# Reshaping a nanobody against a Listeriaceae FeS cluster biogenesis protein

The nanobody covers a largely hydrophobic helical patch on an FeS cluster biogenesis domain-containing protein from Listeriaceae, along with neighbouring strands and loops that carry several acidic side chains.

Target sequence: MNLTFTPAAIRRIELLRGYLPGRLHLDYSTEGCVCENSGIFRLRLVTEPTSEDIEFTSNLGPILIKKWTAVFLEEALTIDFNPKTTALILKSTGQYYNQNLLFADTAGNFIYPNIT

Starting nanobody: EVQLVESGGGLVQPGGSLRLSCAASRFTLRDYDLYWVRQAPGKGLEWVSEIEAYTGTTKYPDSVKGRFTISRDNAKNTLYLQMNSLRPEDTAVYYCAAVRVAATETGYKLVPAYRGQGTLVTVSS

The two are predicted to dock like this:
């Protein structure tokens, strides 16, 4: 399994994260989903991996995932950014997993850009 | 071609029991961490059991602990889930899944993960 962040997605993630500490986790969550199965993937910062976490390869270094959730993902994944909707996108060649991929901090709160 | 095929789903009354089977072809189940995962109507995926590669160590979430038992028959290359004291909230499509993790220089990589098509379990009066 390999995850590629597009340059636009990297810039967006750096903007959202700022100086927030933690490791990137591709997290399966039941929050914020209106799809038939109510759960969706999100991006989250975590302080420490758990015994259920494994690492997989990305162009931003190792990404954490819970082992059992990984069986539902394809081998090659992309996180992209749509500037028109301002949404991160998790997809593969054959499908979209989430067209509004949210980013959460270590407490599980969604991170929004700071607009002055 | 590698396959996982679930069977044994069906309609059962509350308090009843079912045994699910997951037959593997063209790979050896012992070498994989094995899972049962379920998806209730209108809900997300929920992990319901694990049996670790080689050691056979089993784990369960509190929602099924004491009621469900995962087991593996290496001679038949088959994974089982024994479900007892079934409740209406156990109604779901049940998937078996197999994962093997390989070390790399920078961490661990998923070496092939497989899942079946699912089998429906309905618990209703």
């Amino acid at each position: 399994m390999n995850l590629t962040f597009t340059p636009a997605a990297i810039r967006r993630i750096e903007l959202l994260r700022g100086y927030l500490p933690g490791r990137l986790h591709l997290d399966y969550s039941t929050e914020g989903c209106v799809c038939e199965n109510s759960g969706i993937f999100r991006l989250r910062l975590v302080t420490e991996p758990t015994s259920e976490d494994i690492e997989f390869t990305s162009n931003l270094g190792p990404i954490l995932i819970k082992k059992w959730t990984a069986v539902f993902l394809e081998e090659a994944l992309t996180i992209d950014f749509n500037p028109k909707t301002t949404a991160l996108i998790l997809k593969s060649t054959g499908q979209y997993y989430n067209q509004n991929l949210l980013f959460a901090d270590t407490a599980g709160n969604f991170i929004y850009p700071n607009i002055t | 071609e590698v396959q996982l095929v679930e069977s044994g789903g069906g309609l059962v009354q509350p308090g009843g029991s079912l045994r699910l089977s997951c037959a593997a072809s063209r790979f050896t189940l012992r070498d994989y961490d094995l899972y049962w995962v379920r998806q209730a109507p209108g809900k997300g995926l929920e992990w319901v059991s694990e049996i670790e590669a080689y050691t056979g160590t089993t784990k369960y979430p509190d929602s099924v602990k004491g009621r469900f038992t995962i087991s593996r028959d290496n001679a038949k290359n088959t994974l089982y889930l024994q479900m007892n004291s079934l409740r209406p909230e156990d109604t779901a499509v049940y998937y078996c899944a197999a994962v093997r993790v390989a070390a790399t220089e920078t961490g661990y990589k998923l070496v092939p993960a497989y899942r079946g098509q699912g089998t429906l379990v309905t618990v209703s009066s």

Numbering is sequential along each chain and follows no antibody scheme. Every structure and outcome here is a computed view of the interface, with nothing measured at the bench.

At the start, binder framework residues Val37, Leu45 and Trp47 together cover target Trp68 and Phe72. CDR3 lies over target Val71 and Ile54, while binder Asp33 and Glu50 form salt bridges with target Lys67. Each variant is built on the current lead, initially this design.

## 1. Tyr108 to Glu, Lys109 to Arg

In CDR3, Tyr108 grazes target Glu55 and Phe56, and Lys109 grazes target Met1 and Glu55. Under these replacements, predicted affinity holds steady, and the lead stays. The variant cannot be placed reliably, so its contacts offer no explanation.

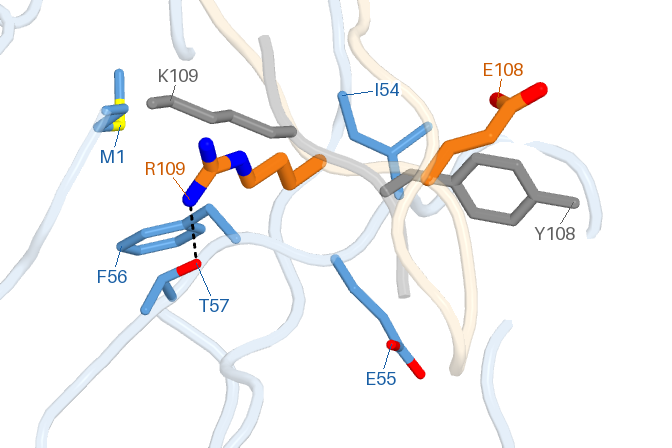
Binder Tyr108 to Glu and Lys109 to Arg, old side chains gray and new ones orange, with target Met1, Glu55 and Phe56 in blue. Each close-up shows one of several predicted models, with close polar atoms joined by dashes; the text counts only contacts that most of the models share.

## 2. Val101 to Gly, Gly107 to Asn

CDR3 Val101 rests on target Ile54, while Gly107 just reaches target Glu55. With this pair, binding is expected to stay level, and neither is kept. Neither new residue holds a contact, and CDR3 trades some packing elsewhere. The contact with target Ile54 through position 101 seems expendable.

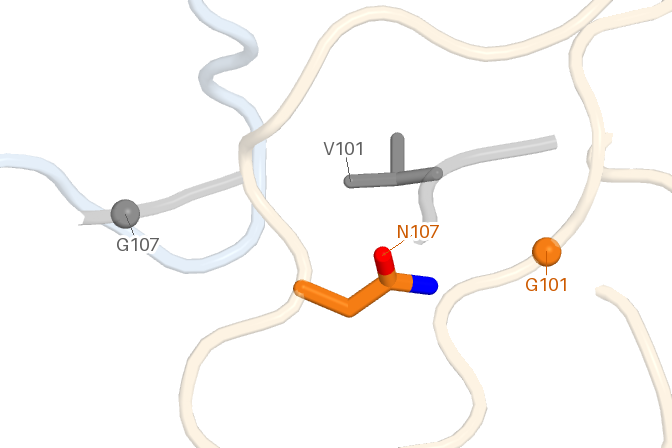
Binder Val101 to Gly and Gly107 to Asn, with the old binder laid onto the new pose.

## 3. Ala98 to Leu, Thr106 to Val

CDR3 Ala98 brushes target Val71, and Thr106 brushes target Glu55 and Pro62. Carrying these replacements, the modelled complex appears less stable than the current lead, so both are dropped. No dependable pose emerges. Leucine may crowd the loop's base, or the threonine hydroxyl may be missed.

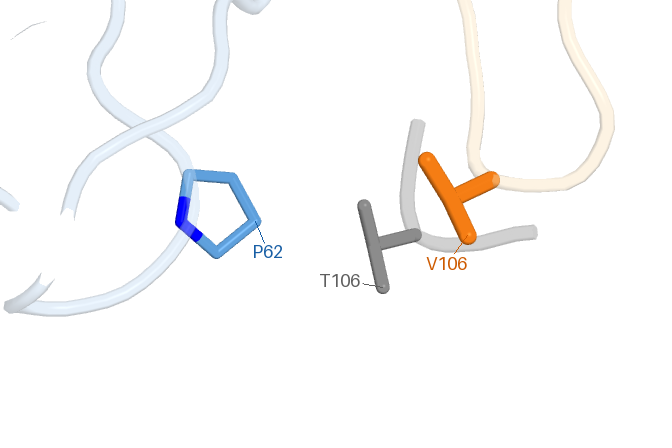
Binder Thr106 to Val beside target Pro62.

## 4. Tyr108 to Leu, Lys109 to Arg

Both binder residues sit at the fringe of the interface, near target Glu55. Under this pair, computed affinity is about the same, and the lead stands. Leu108 only skims that glutamate and Arg109 makes no lasting contact, suggesting that neither side chain contributes much.

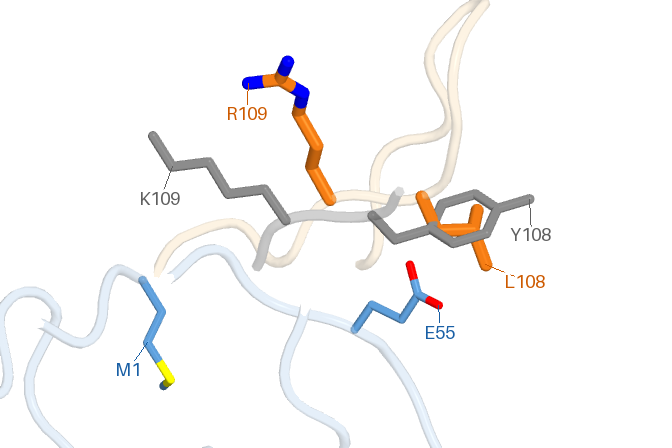
Binder Tyr108 to Leu and Lys109 to Arg near target Met1 and Glu55.

## 5. Ala97 to Asn, Lys109 to Phe

Ala97, at the start of CDR3, sits against target Val71, while Lys109 lightly touches target Met1 and Glu55. Once both are replaced, binding is expected to decrease, and the variant is set aside. Its pose is uncertain, but a larger, polar amide plausibly fits poorly against valine.

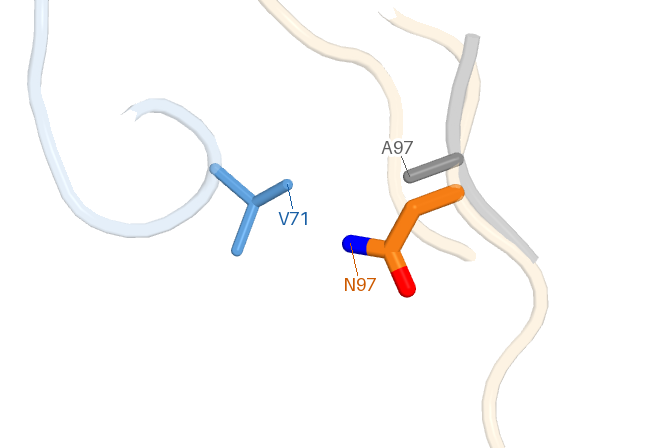
Binder Ala97 to Asn beside target Val71.

## 6. Ala98 to Trp, Val99 to Met

CDR3 Val99 packs against target Val71, which Ala98 only grazes. Carrying the larger residues, the predicted complex appears less stable, and the lead is retained. There is no trustworthy pose, though crowding near the target helix is a reasonable guess.

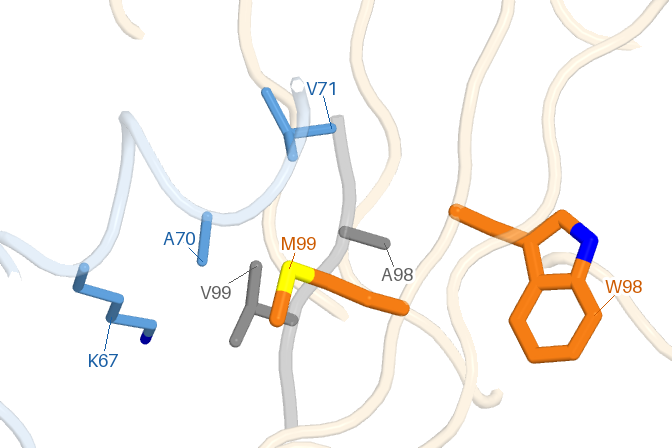
Binder Ala98 to Trp and Val99 to Met with target Lys67, Ala70 and Val71.

## 7. Tyr108 to Glu, Pro112 to Ala

Tyr108 skims target Glu55 and Phe56, while Pro112, further along CDR3, has no persistent contact. Under these replacements, predicted affinity goes up sharply, and this becomes the current lead.

Glu108 makes a backbone-to-backbone hydrogen bond with target Glu55 and takes over binder Glu50's salt bridge to target Lys67. Binder Thr106 also gains a hydrogen bond to Glu55. Since Glu108 brings no gain in variant 1, removing the rigid proline may be what lets the loop settle along the target strand, although Ala112 is not tested alone and holds no contact itself.

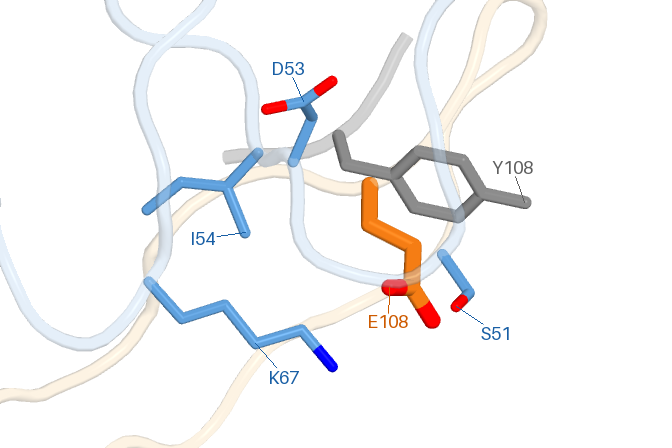
Binder Tyr108 to Glu near target Asp53, Ile54 and Lys67, with the old binder laid onto the new pose.

## 8. Glu108 to His, Tyr114 to Trp

Glu108 engages target Glu55 and Lys67, and CDR3 Tyr114 brushes target Val71. With both replaced, binding is expected to stay level with the current lead, which remains. His108 keeps the backbone bond without the salt bridge, and Trp114 stays peripheral. The backbone at 108 probably matters more than the charge.

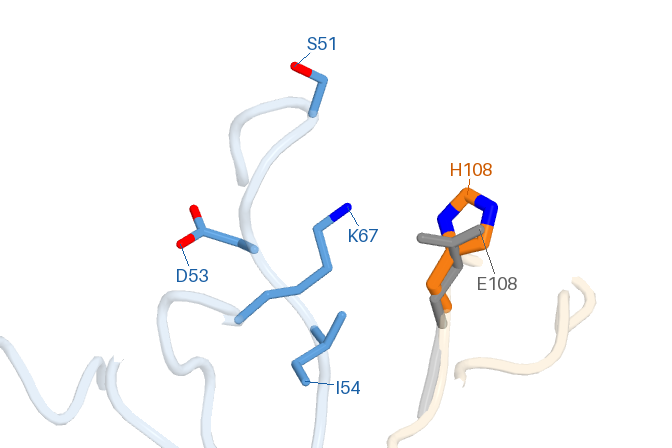
Binder Glu108 to His near target Asp53, Ile54 and Lys67.

## 9. Asp33 to Tyr, Lys109 to Arg

CDR1 Asp33 pairs with target Lys67, while Lys109 just reaches target Glu55. Carrying these replacements, the modelled complex appears more stable, and both go forward.

Tyr33 now lies against target Lys67, which also loses its bridge to binder Glu108. Binder Leu110 gains a backbone bond with target Glu55 and packing on Met1 and Phe56. An aromatic ring may suit the lysine's aliphatic stem. Arg109 stays marginal, so tyrosine is the likelier contributor, though the two are not separated.

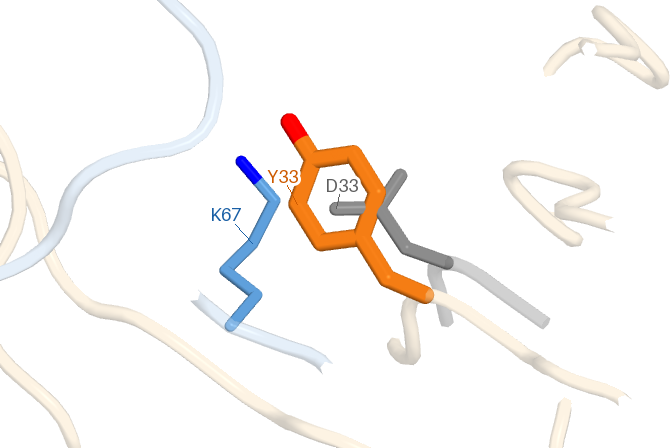
Binder Asp33 to Tyr beside target Lys67.

## 10. Asp31 to Glu, Glu108 to Leu

CDR1 Asp31 has no regular partner, and Glu108 bonds to the backbone of target Glu55. Under this pair, predicted affinity holds steady, and neither is adopted. Glu31 remains unengaged, while Leu108 preserves the backbone bond, again suggesting a tolerant position.

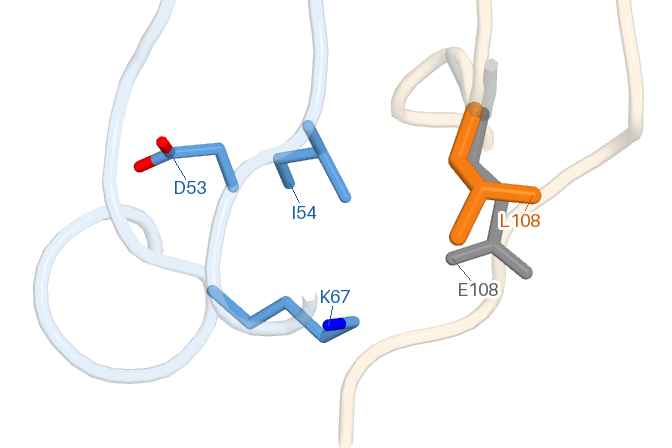
Binder Glu108 to Leu near target Asp53, Ile54 and Lys67.

## 11. Tyr35 to Arg, Leu110 to Phe

CDR1 Tyr35 leans on target Lys67 and Trp68, while CDR3 Leu110 nestles among target Met1, Ile54 and Phe56. Once both change, binding is expected to fall steeply, and the variant is discarded. With no reliable pose, either repulsion between Arg35 and target Lys67 or an oversized Phe110 could be responsible.

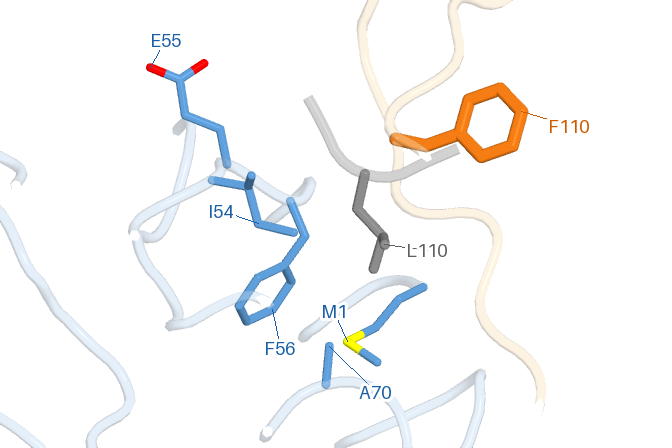
Binder Leu110 to Phe among target Met1, Ile54 and Phe56, with the variant laid onto the earlier design's pose.

## 12. Val99 to Thr, Leu110 to Lys

In the current lead, Val99 contacts target Lys67, and Leu110 occupies the hydrophobic site around target Ile54. Carrying these polar replacements, the computed complex appears far less stable, and both are rejected. Its geometry is unresolved, but burying a charge at 110 would probably be costly, and Thr99 may add to the penalty.

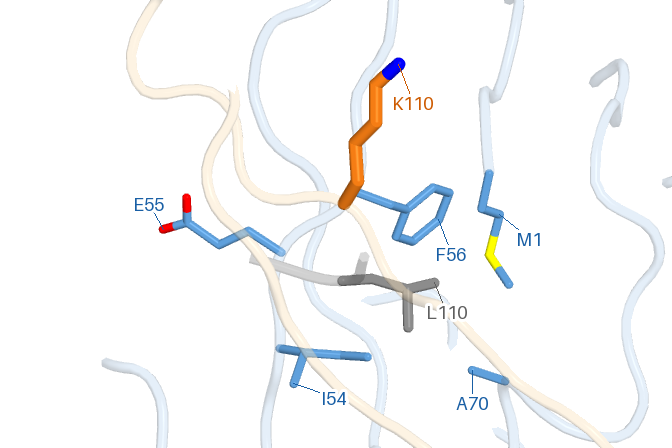
Binder Leu110 to Lys among target Met1, Ile54 and Phe56.

## 13. Tyr35 to Gly, Leu110 to Val

Tyr35 again starts against target Lys67 and Trp68, and Leu110 against target Met1, Ile54 and Phe56. Under these replacements, modelled affinity is about level, leaving the lead in place.

Val110 keeps the backbone bond and packs with target Met1, Ile54 and Ala70, so a smaller aliphatic residue seems adequate. Gly35 scarcely reaches target Trp68, but binder Tyr33 now covers that ring and Glu50 regains its salt bridge, perhaps compensating.

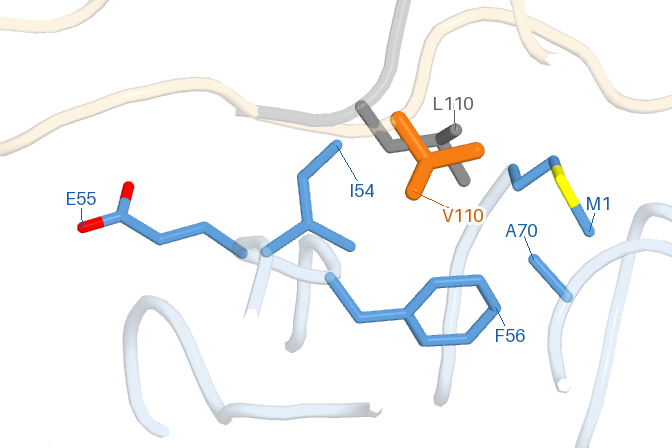
Binder Leu110 to Val among target Met1, Ile54, Phe56 and Ala70.

## 14. Glu50 to Lys, Tyr114 to His

CDR2 Glu50 sits close to target Glu52, and Tyr114 grazes target Val71. With this pair, binding is expected to increase, and the variant becomes the current lead.

Lys50 forms a salt bridge with target Glu52, which also gains packing and a hydrogen bond from binder Tyr35. Binder Glu108 recovers its bridge to target Lys67. Turning repulsion into attraction is the likely reason, although a contribution from the still peripheral His114 cannot be excluded.

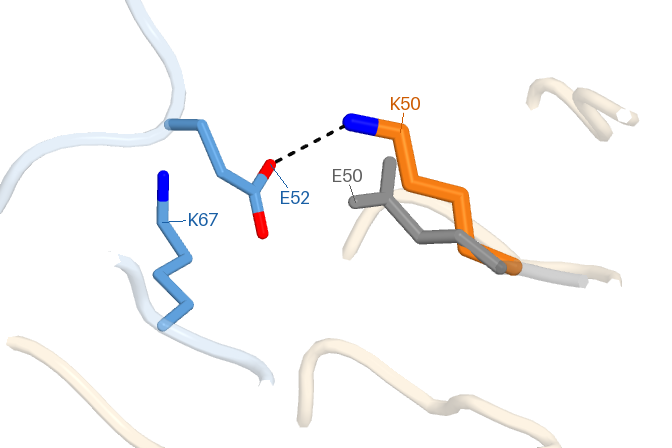
Binder Glu50 to Lys with target Glu52 and Lys67.

## 15. Ala113 to Trp, His114 to Ile

At the end of CDR3, Ala113 rests on target Val71, which His114 touches lightly. Carrying these replacements, the predicted complex appears much less stable, so the lead is kept. The nanobody adopts a different pose, with Trp113 against target Tyr28, Trp68, Thr69 and Phe72, and Ile114 disengaged. Tryptophan may compete for the surface that binder Leu45 otherwise covers.

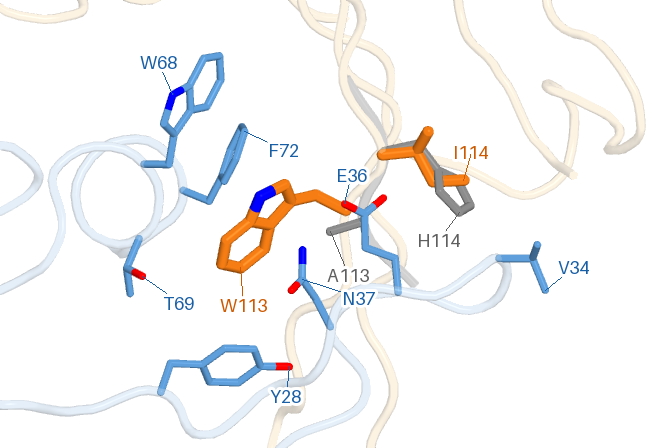
Binder Ala113 to Trp and His114 to Ile with target Tyr28, Trp68 and Phe72, the old binder laid onto the new pose.

## 16. Tyr33 to Ala, Leu110 to His

Tyr33 lies on target Lys67, and Leu110 on target Met1, Ile54 and Phe56. Under these replacements, predicted affinity goes down sharply, and neither is kept. No convincing pose is found. Losing the ring at 33 and putting a polar ring in a hydrophobic site could both contribute.

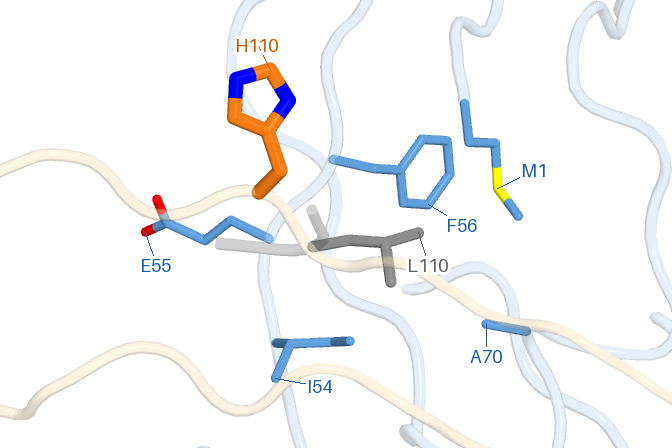
Binder Leu110 to His among target Met1, Ile54 and Phe56, with the variant laid onto the earlier design's pose.

## What this target wants from a binder

The best design is variant 14, which has a confidently modelled interface and is predicted to bind far better than the start. It carries Asp33 to Tyr, Glu50 to Lys, Tyr108 to Glu, Lys109 to Arg, Pro112 to Ala and Tyr114 to His.

Final sequence: EVQLVESGGGLVQPGGSLRLSCAASRFTLRDYYLYWVRQAPGKGLEWVSKIEAYTGTTKYPDSVKGRFTISRDNAKNTLYLQMNSLRPEDTAVYYCAAVRVAATETGERLVAAHRGQGTLVTVSS

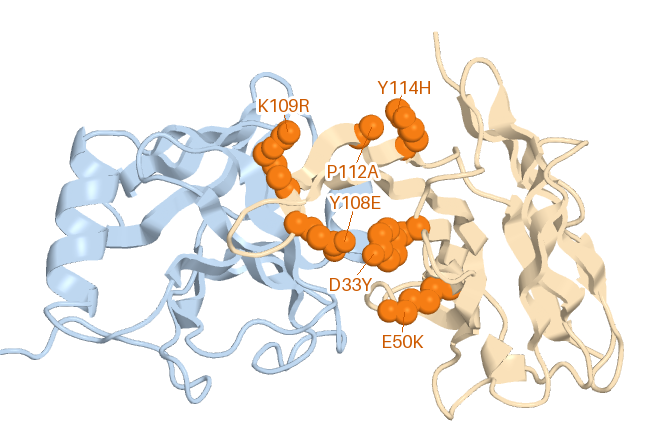
The whole final complex, target pale blue and binder pale orange, with side chains that differ from the start as orange spheres.

The predictions favor a binder that covers target Trp68 and Phe72 with hydrophobic framework residues, here the unvaried Val37, Leu45 and Trp47, and meets target Val71 with small side chains at 97 and 113. They favor a CDR3 that pairs with target Glu55 through the backbone at 108 and 110, with an aliphatic residue at 110 and probably no proline at 112. Binder Tyr33 suits target Lys67, and binder Lys50 complements target Glu52, supported by Tyr35. Positions 108 and 114 appear to accept several side chains.

The predictions disfavor variants with polar or aromatic residues at binder position 110, arginine at 35, or added bulk at 97 to 99 or 113. Because the replacements come in pairs, each of these single-position preferences remains an inference.